The starting design is a 71-residue minibinder that lays its second helix along a helical face of the target, the minor capsid component.

Target sequence: MSVSSYDELNIRPNNHRSEPYKEYFSKMSISDKEKQERIAFSQKMEEVVLYILALIEITIENGETKREYIQTQFYDKYLDVIASYMLIDTYIKQYALSVTKQIIDATFERFSSEDKSITDDYYLSNDRAMFISECEANSILNYRQYSKAVKAGKTKKKWIDVGDKRERKTHIEVGGTTLPISEPFSVGDSLLQFPKDTSLGASADEIVNCRCSIQYS

Starting design: MTKKQIILKSLIEFLKILAPYRHEQALKNGYISEDDKLDVDSFYDKDATDEESLISVLAVNLVIMKKYKRR

Predicted starting complex, target first:
């Protein structure tokens, strides 16, 4: 058997970029179809974030003069990813703009000191791009679920925590709570309509890396 | 051919000679076209200044170099 036949036998050996995403969503109380959508969203978003981090890396010494261009590139490409999964509304535009500014500002701030090396730094790494991508998949698709539930006339929502050792205490405490769909959850000192909702000013402590889900009824 | 197009073509030739696995992955993932012609309009902002276009080309090359390592 030739080397070219080996390539055919290796046609999906273990897509390295998909395995971490499968693990990340694996314990969430959502359907297999929804998990597959979040994996696919993450893969598309990863391309955008890798590009943006590379733009920042190349321009790091002159980043302030290129910030507007990088923001436009990220915002436009992020909306393009989202558009494959839902109609772009005002919530999404405002959310995507906010995320764009937060990610770009945090990345430039990381390297604002002349002593900070960019070599092998996590803030410019593939791992950070993957982390941002899976977190954004949850933020966008949790909102899509909420929006669909409201439009379908659902009246109740139940917070489902993941139940593993990585989850924070405030999310364990809210787990199992059922509320009218219009009433925000109290999670620590924060108010959230659904997991990772930023619309009510929730603290980052209650947003970052959350894998909780909602059952709407 | 514009200066941007010459630079982009040169970067594609660099990939073909020195990083052929990365070149193959870039083709498969739509960063470059099948006949090594750049699809500038599908990935790059055609309204960008020359400097913005150059940094975008360099950024795409950096993504390809970091993401598609052969191991």
């Amino acid at each position: 058997m030739s080397v070219s036949s080996y390539d055919e036998l290796n046609i999906r050996p273990n897509n390295h970029r998909s395995e971490p995403y499968k693990e990340y969503f694996s314990k969430m109380s959502i359907s297999d179809k929804e998990k597959q959508e979040r994996i696919a969203f993450s893969q598309k978003m990863e391309e955008v974030v890798l590009y943006i981090l590379a733009l920042i890396e190349i321009t790091i010494e002159n980043g302030e003069t290129k910030r507007e261009y990088i923001q436009t590139q990220f915002y436009d490409k992020y909306l393009d990813v989202i558009a494959s999964y839902m109609l772009i509304d005002t919530y999404i535009k405002q959310y995507a703009l906010s995320v764009t500014k937060q990610i770009i500002d945090a990345t430039f701030e990381r390297f604002s000191s002349e002593d900070k090396s960019i070599t092998d730094d996590y803030y410019l790494s593939n791992d950070r791009a993957m982390f941002i991508s899976e977190c954004e998949a949850n933020s966008i698709l949790n909102y899509r679920q909420y929006s669909k539930a409201v439009k379908a006339g659902k009246t109740k929502k139940k917070w489902i925590d993941v139940g593993d050792k990585r989850e924070r205490k405030t999310h364990i405490e809210v787990g199992g709570t059922t509320l009218p769909i219009s009433e925000p959850f109290s999670v620590g000192d924060s108010l959230l309509q659904f997991p990772k909702d930023t619309s009510l000013g929730a603290s980052a402590d209650e947003i970052v890396n959350c894998r909780c889900s909602i059952q709407y009824s | 051919m514009t200066k941007k197009q010459i630079i982009l073509k040169s970067l594609i030739e660099f990939l073909k000679i020195l990083a052929p696995y990365r070149h193959e992955q870039a083709l498969k993932n739509g960063y470059i076209s099948e006949d090594d012609k750049l699809d500038v309009d599908s990935f790059y902002d055609k309204d960008a200044t020359d400097e913005e276009s150059l940094i975008s080309v360099l950024a795409v090359n950096l993504v390809i170099m970091k993401k598609y390592k052969r191991r």

The binder's I55, L58, A59, V60, L62 and V63 cover a hydrophobic patch around target L50, Y51, A54, L55 and I58. At the rim, binder E51, K66 and K67 form salt bridges with target K66, E57 and E47 respectively, while the preceding loop rests F43 on target Y51. Every structure here, and every gain or loss in binding, is computed rather than measured.

The first mutant is L62Y, replacing a leucine that sits against target A54, E57 and I58. The predicted effect is unfavorable for binding. No reliable pose emerges, so I can only suggest that a rigid ring fits this spot poorly.

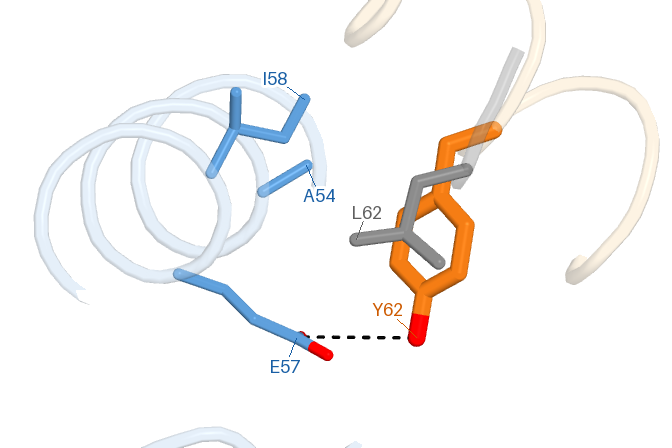
L62Y, with the old side chain gray, the new one orange, and target A54, E57 and I58 blue. Throughout, dashed lines are the polar contacts of just the one model drawn; the text goes by what most predictions agree on, which may be fewer bonds.

E52T+K66R changes the binder glutamate lying on target Y69 and the lysine paired with target E57. I'd call it a predicted loser for binding. The complex cannot be modelled with confidence, and either mutation could be responsible.

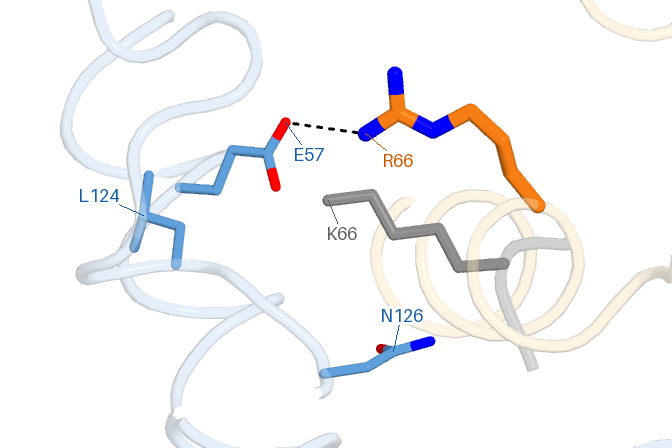
Binder K66R beside target E57, L124 and N126.

D45E lengthens a loop aspartate that just grazes target Q73. In this mutant, modelled binding is weaker than in the current lead, still the starting design. Its placement is uncertain, and so faint an original contact does not explain the loss.

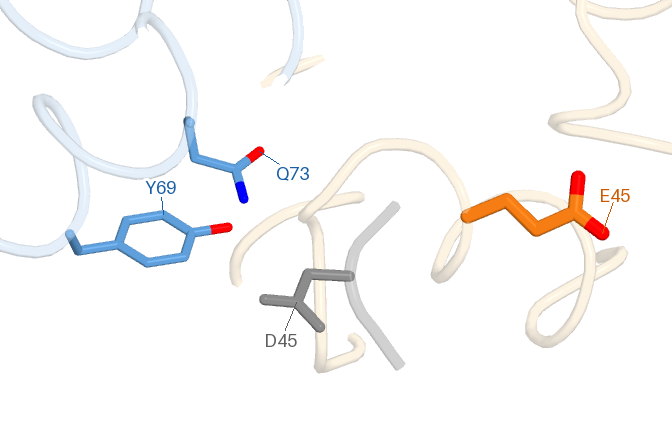
D45E laid onto the earlier pose, near target Y69 and Q73.

E52L+K66E again replaces the binder's partners for target Y69 and E57. The computed effect on binding is unfavorable. There is no dependable pose; a glutamate facing E57 would plausibly be repelled, though E52L may also contribute.

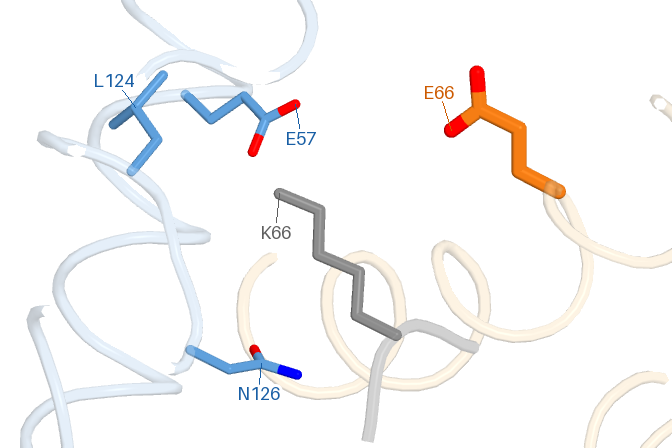
Binder K66E laid onto the earlier pose, with target E57, L124 and N126.

K4I+L58Y+L62R alters a first-helix lysine with no steady target contact, a leucine on target I58, and the leucine against target A54, E57 and I58. I'd call this a predicted winner by a wide margin, and it becomes the current lead. R62 forms salt bridges with target E57 and E61 while still leaning on I58, which binder Y58 only brushes. The pose shifts, bringing binder L38 and F43 onto target E47 and binder D45 into a hydrogen bond with target Q73. Arginine's greasy stem and charged tip look well suited here, but the three mutations share the credit.

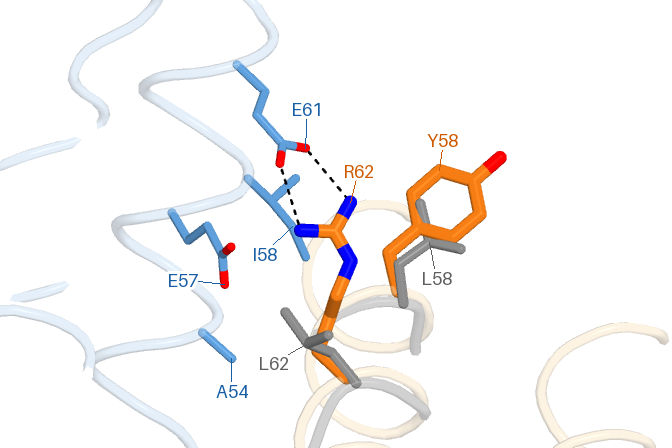
L62R and L58Y with target A54, E57, I58 and E61.

L38A+R62W trims the leucine on target E47 and swaps out the arginine bridging target E57 and E61. Binding is expected to be far weaker than in the current lead. No convincing pose is found. Tryptophan cannot form those salt bridges and alanine has little reach, so both may hurt.

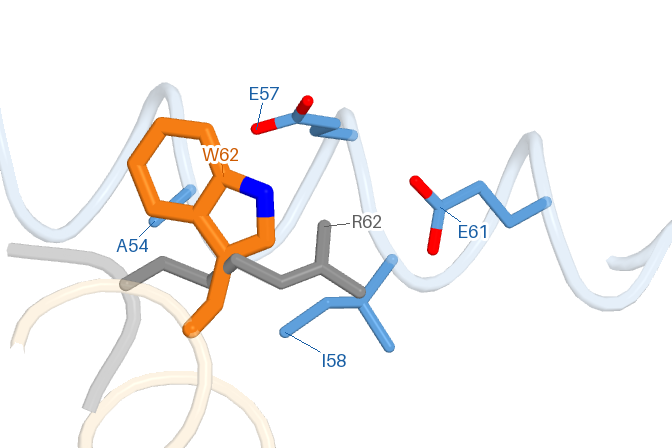
R62W laid onto the earlier pose, among target A54, E57, I58 and E61.

I32T changes a loop isoleucine that has no lasting contact with the target. The predicted effect is strongly favorable, and the mutation is carried forward. T32 itself only skims target S18, but the pose shifts again. Binder D36 settles against target Q43, close to the like-charged E47, and binder K37 gains a backbone hydrogen bond to target K44, while hydrogen bonds to target K77 and Y69 disappear. I suspect the smaller, polar residue lets the loop seat differently.

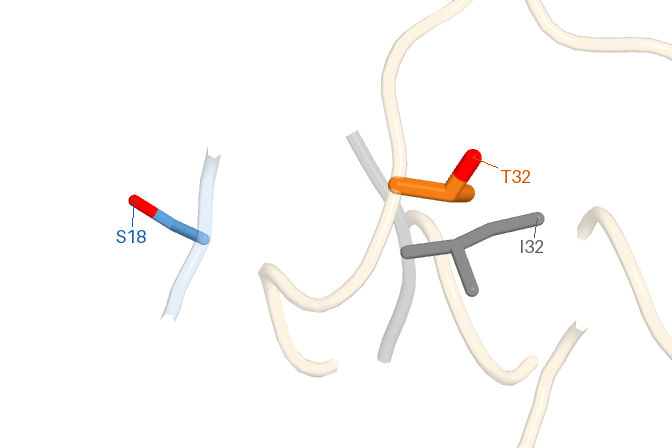
I32T near target S18, with the old binder laid onto the new pose.

L38A, now alone, shortens the loop leucine resting on target E47. I'd call it a heavy loser for predicted binding. The binder no longer finds a well-defined position, which suggests that this leucine helps anchor the loop.

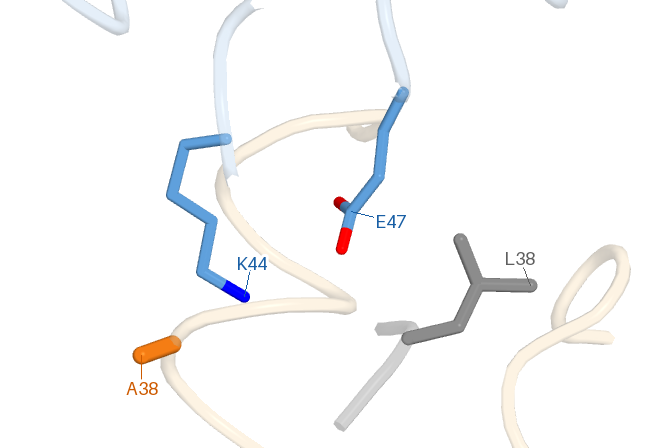
L38A laid onto the earlier pose, beside target K44 and E47.

L38K puts a positive charge in place of that same leucine on target E47. Here the modelled association is far weaker than in the current lead. One might expect a salt bridge, but no trustworthy pose appears. With alanine also failing, I infer that the position needs hydrophobic bulk.

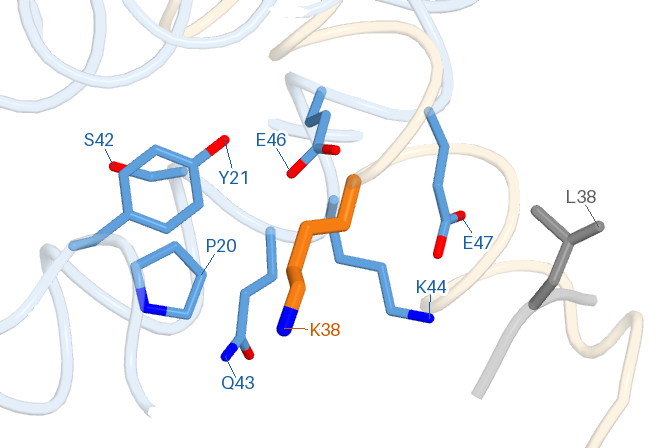
L38K laid onto the earlier pose, with target residues including P20, Q43, K44 and E47.

I55V takes a carbon from the binder isoleucine lying against target I58 and K66. The computed effect is roughly neutral, and the current lead keeps isoleucine. Valine holds on to target I58 but loses K66, and binder D45 loses its hydrogen bond to target Q73. Those contacts appear dispensable here.

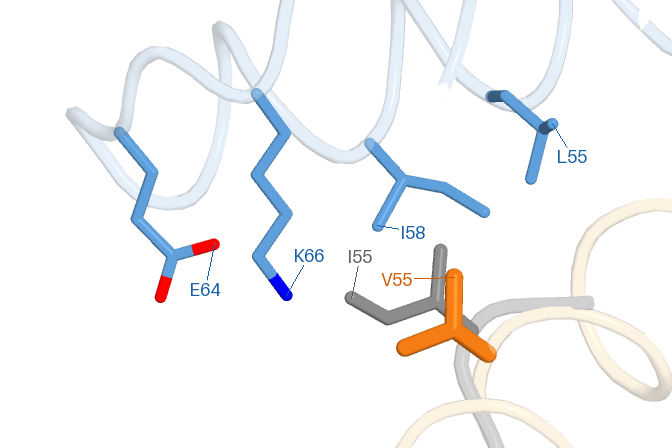
I55V with target L55, I58, E64 and K66.

D36G+Y58L+R62I replaces the aspartate on target Q43, the tyrosine brushing target I58, and the arginine spanning target A54, I58, E57 and E61. I'd call it a loser for predicted binding. I62 keeps the packing on A54 and I58 without the salt bridges, while binder G36 and L58 make only glancing contacts. The missing charge pairs are the likeliest cost.

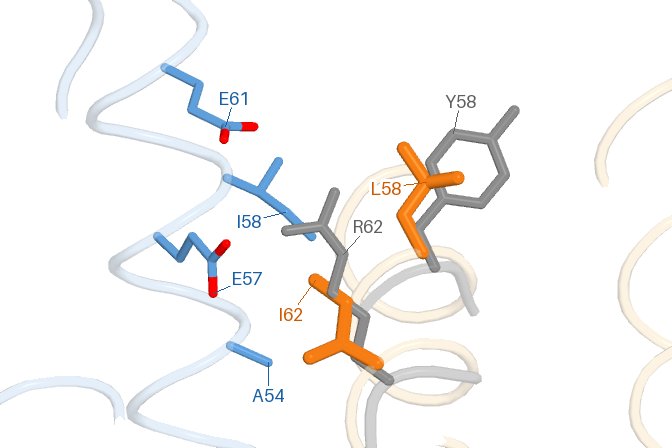
R62I and Y58L with target A54, E57, I58 and E61.

D36M+E51G+R62V changes the same aspartate and arginine, plus the binder glutamate that pairs with target K66 near target E64. This mutant is predicted to bind far more weakly than the current lead. Its pose is unresolved. It gives up salt-bridging residues at both ends of the patch, and glycine may loosen the helix, but I cannot separate these effects.

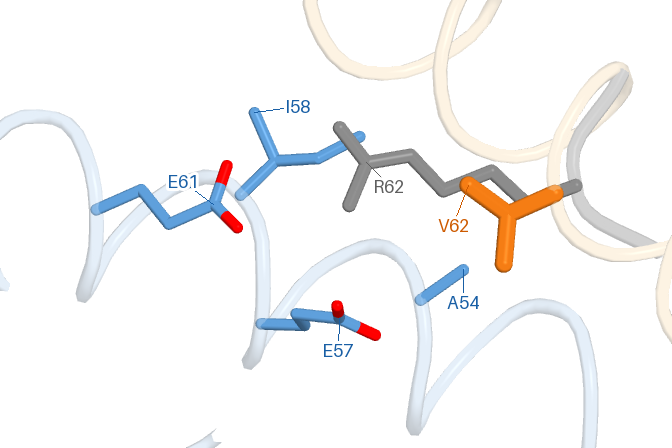
R62V with target A54, E57, I58 and E61.

D36G+R62I replaces the aspartate on target Q43 and the arginine paired with target E57 and E61, leaving binder Y58 in place. The modelled effect is unfavorable for binding. I62 again keeps only the packing, G36 hardly reaches target E47, and the hydrogen bonds from binder K37 and K67 to target K44 and Q43 are lost. Since the pair loses with either tyrosine or leucine at binder position 58, that choice seems secondary.

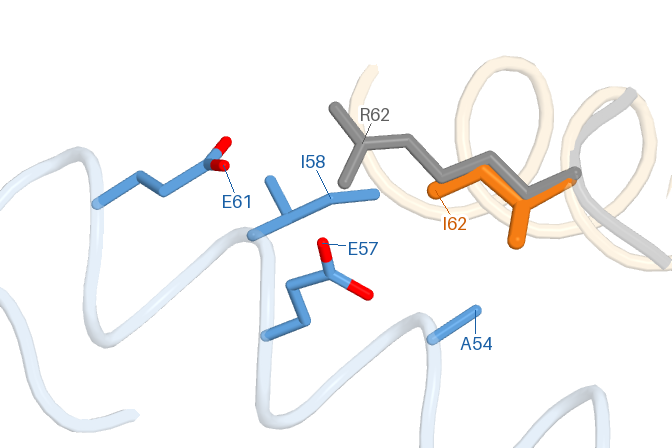
R62I with target A54, E57, I58 and E61.

F43Y+E52W adds a hydroxyl to the ring nestled among target E47, Y51 and K77, and enlarges the residue on target Y69. I'd expect this one to be a big loser for binding. Y43 hydrogen-bonds to E47 and its backbone but leaves K77, and W52 lies on target K66 and Y69. Meanwhile binder K37 and D45 lose their hydrogen bonds and E51 its salt bridge. The added bulk may disturb more than the new contacts repay.

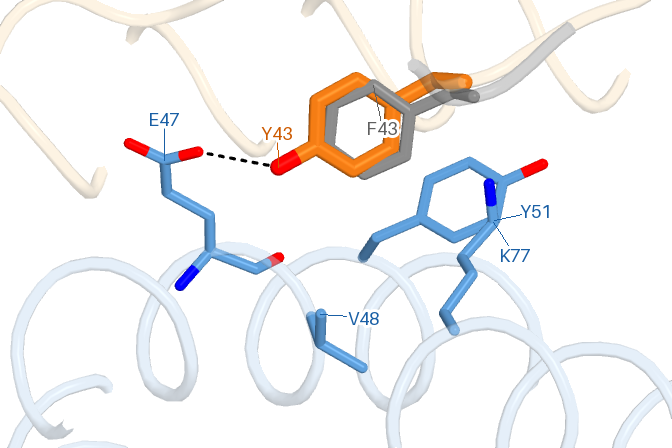
F43Y among target E47, V48, Y51 and K77.

S56G+K66R removes a serine hydrogen-bonded to target Y51 and replaces the binder lysine that touches target L50, pairs with E57 and bonds to the backbone of L124. Predicted binding is stronger than in the current lead, so both mutations are kept. G56 sits lightly by target Y51 and L55, while R66 retains the E57 salt bridge and gains a backbone hydrogen bond to target N126. That bond may help, but K66R lost earlier alongside E52T in a different background, and neither mutation is tested alone.

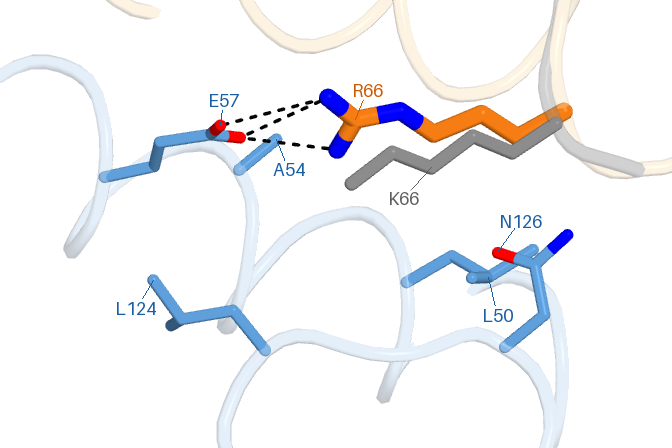
Binder K66R with target L50, A54, E57, L124 and N126.

The best design overall carries K4I+I32T+S56G+L58Y+L62R+K66R. Its interface is confidently modelled, and it is predicted to bind far better than the start.

Final design: MTKIQIILKSLIEFLKILAPYRHEQALKNGYTSEDDKLDVDSFYDKDATDEESLIGVYAVNRVIMRKYKRR

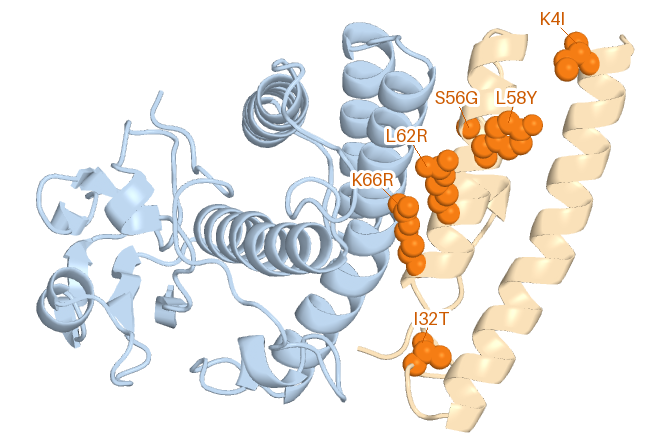
The final complex, target pale blue and binder pale orange, with side chains that differ from the start as orange spheres.

The predictions favor a binder helix with compact hydrophobic residues at 55, 59, 60 and 63, covering the target patch from L50 to I58; isoleucine and valine both serve at 55. Around them they favor complementary charges: binder R62 for target E57 and E61, binder R66 for target E57, binder K67 for target E47, and binder E51 for target K66. In the binder's loop, single mutations support threonine at 32, leucine at 38 and aspartate at 45, and the best design keeps phenylalanine at 43.

They disfavor alanine or lysine at binder position 38, glutamate at 45 and tyrosine at 62. Trading R62 for a hydrophobic residue, replacing D36, E51 or E52, making position 66 acidic and putting tyrosine at 43 also look best avoided, though that evidence comes only from combined mutations.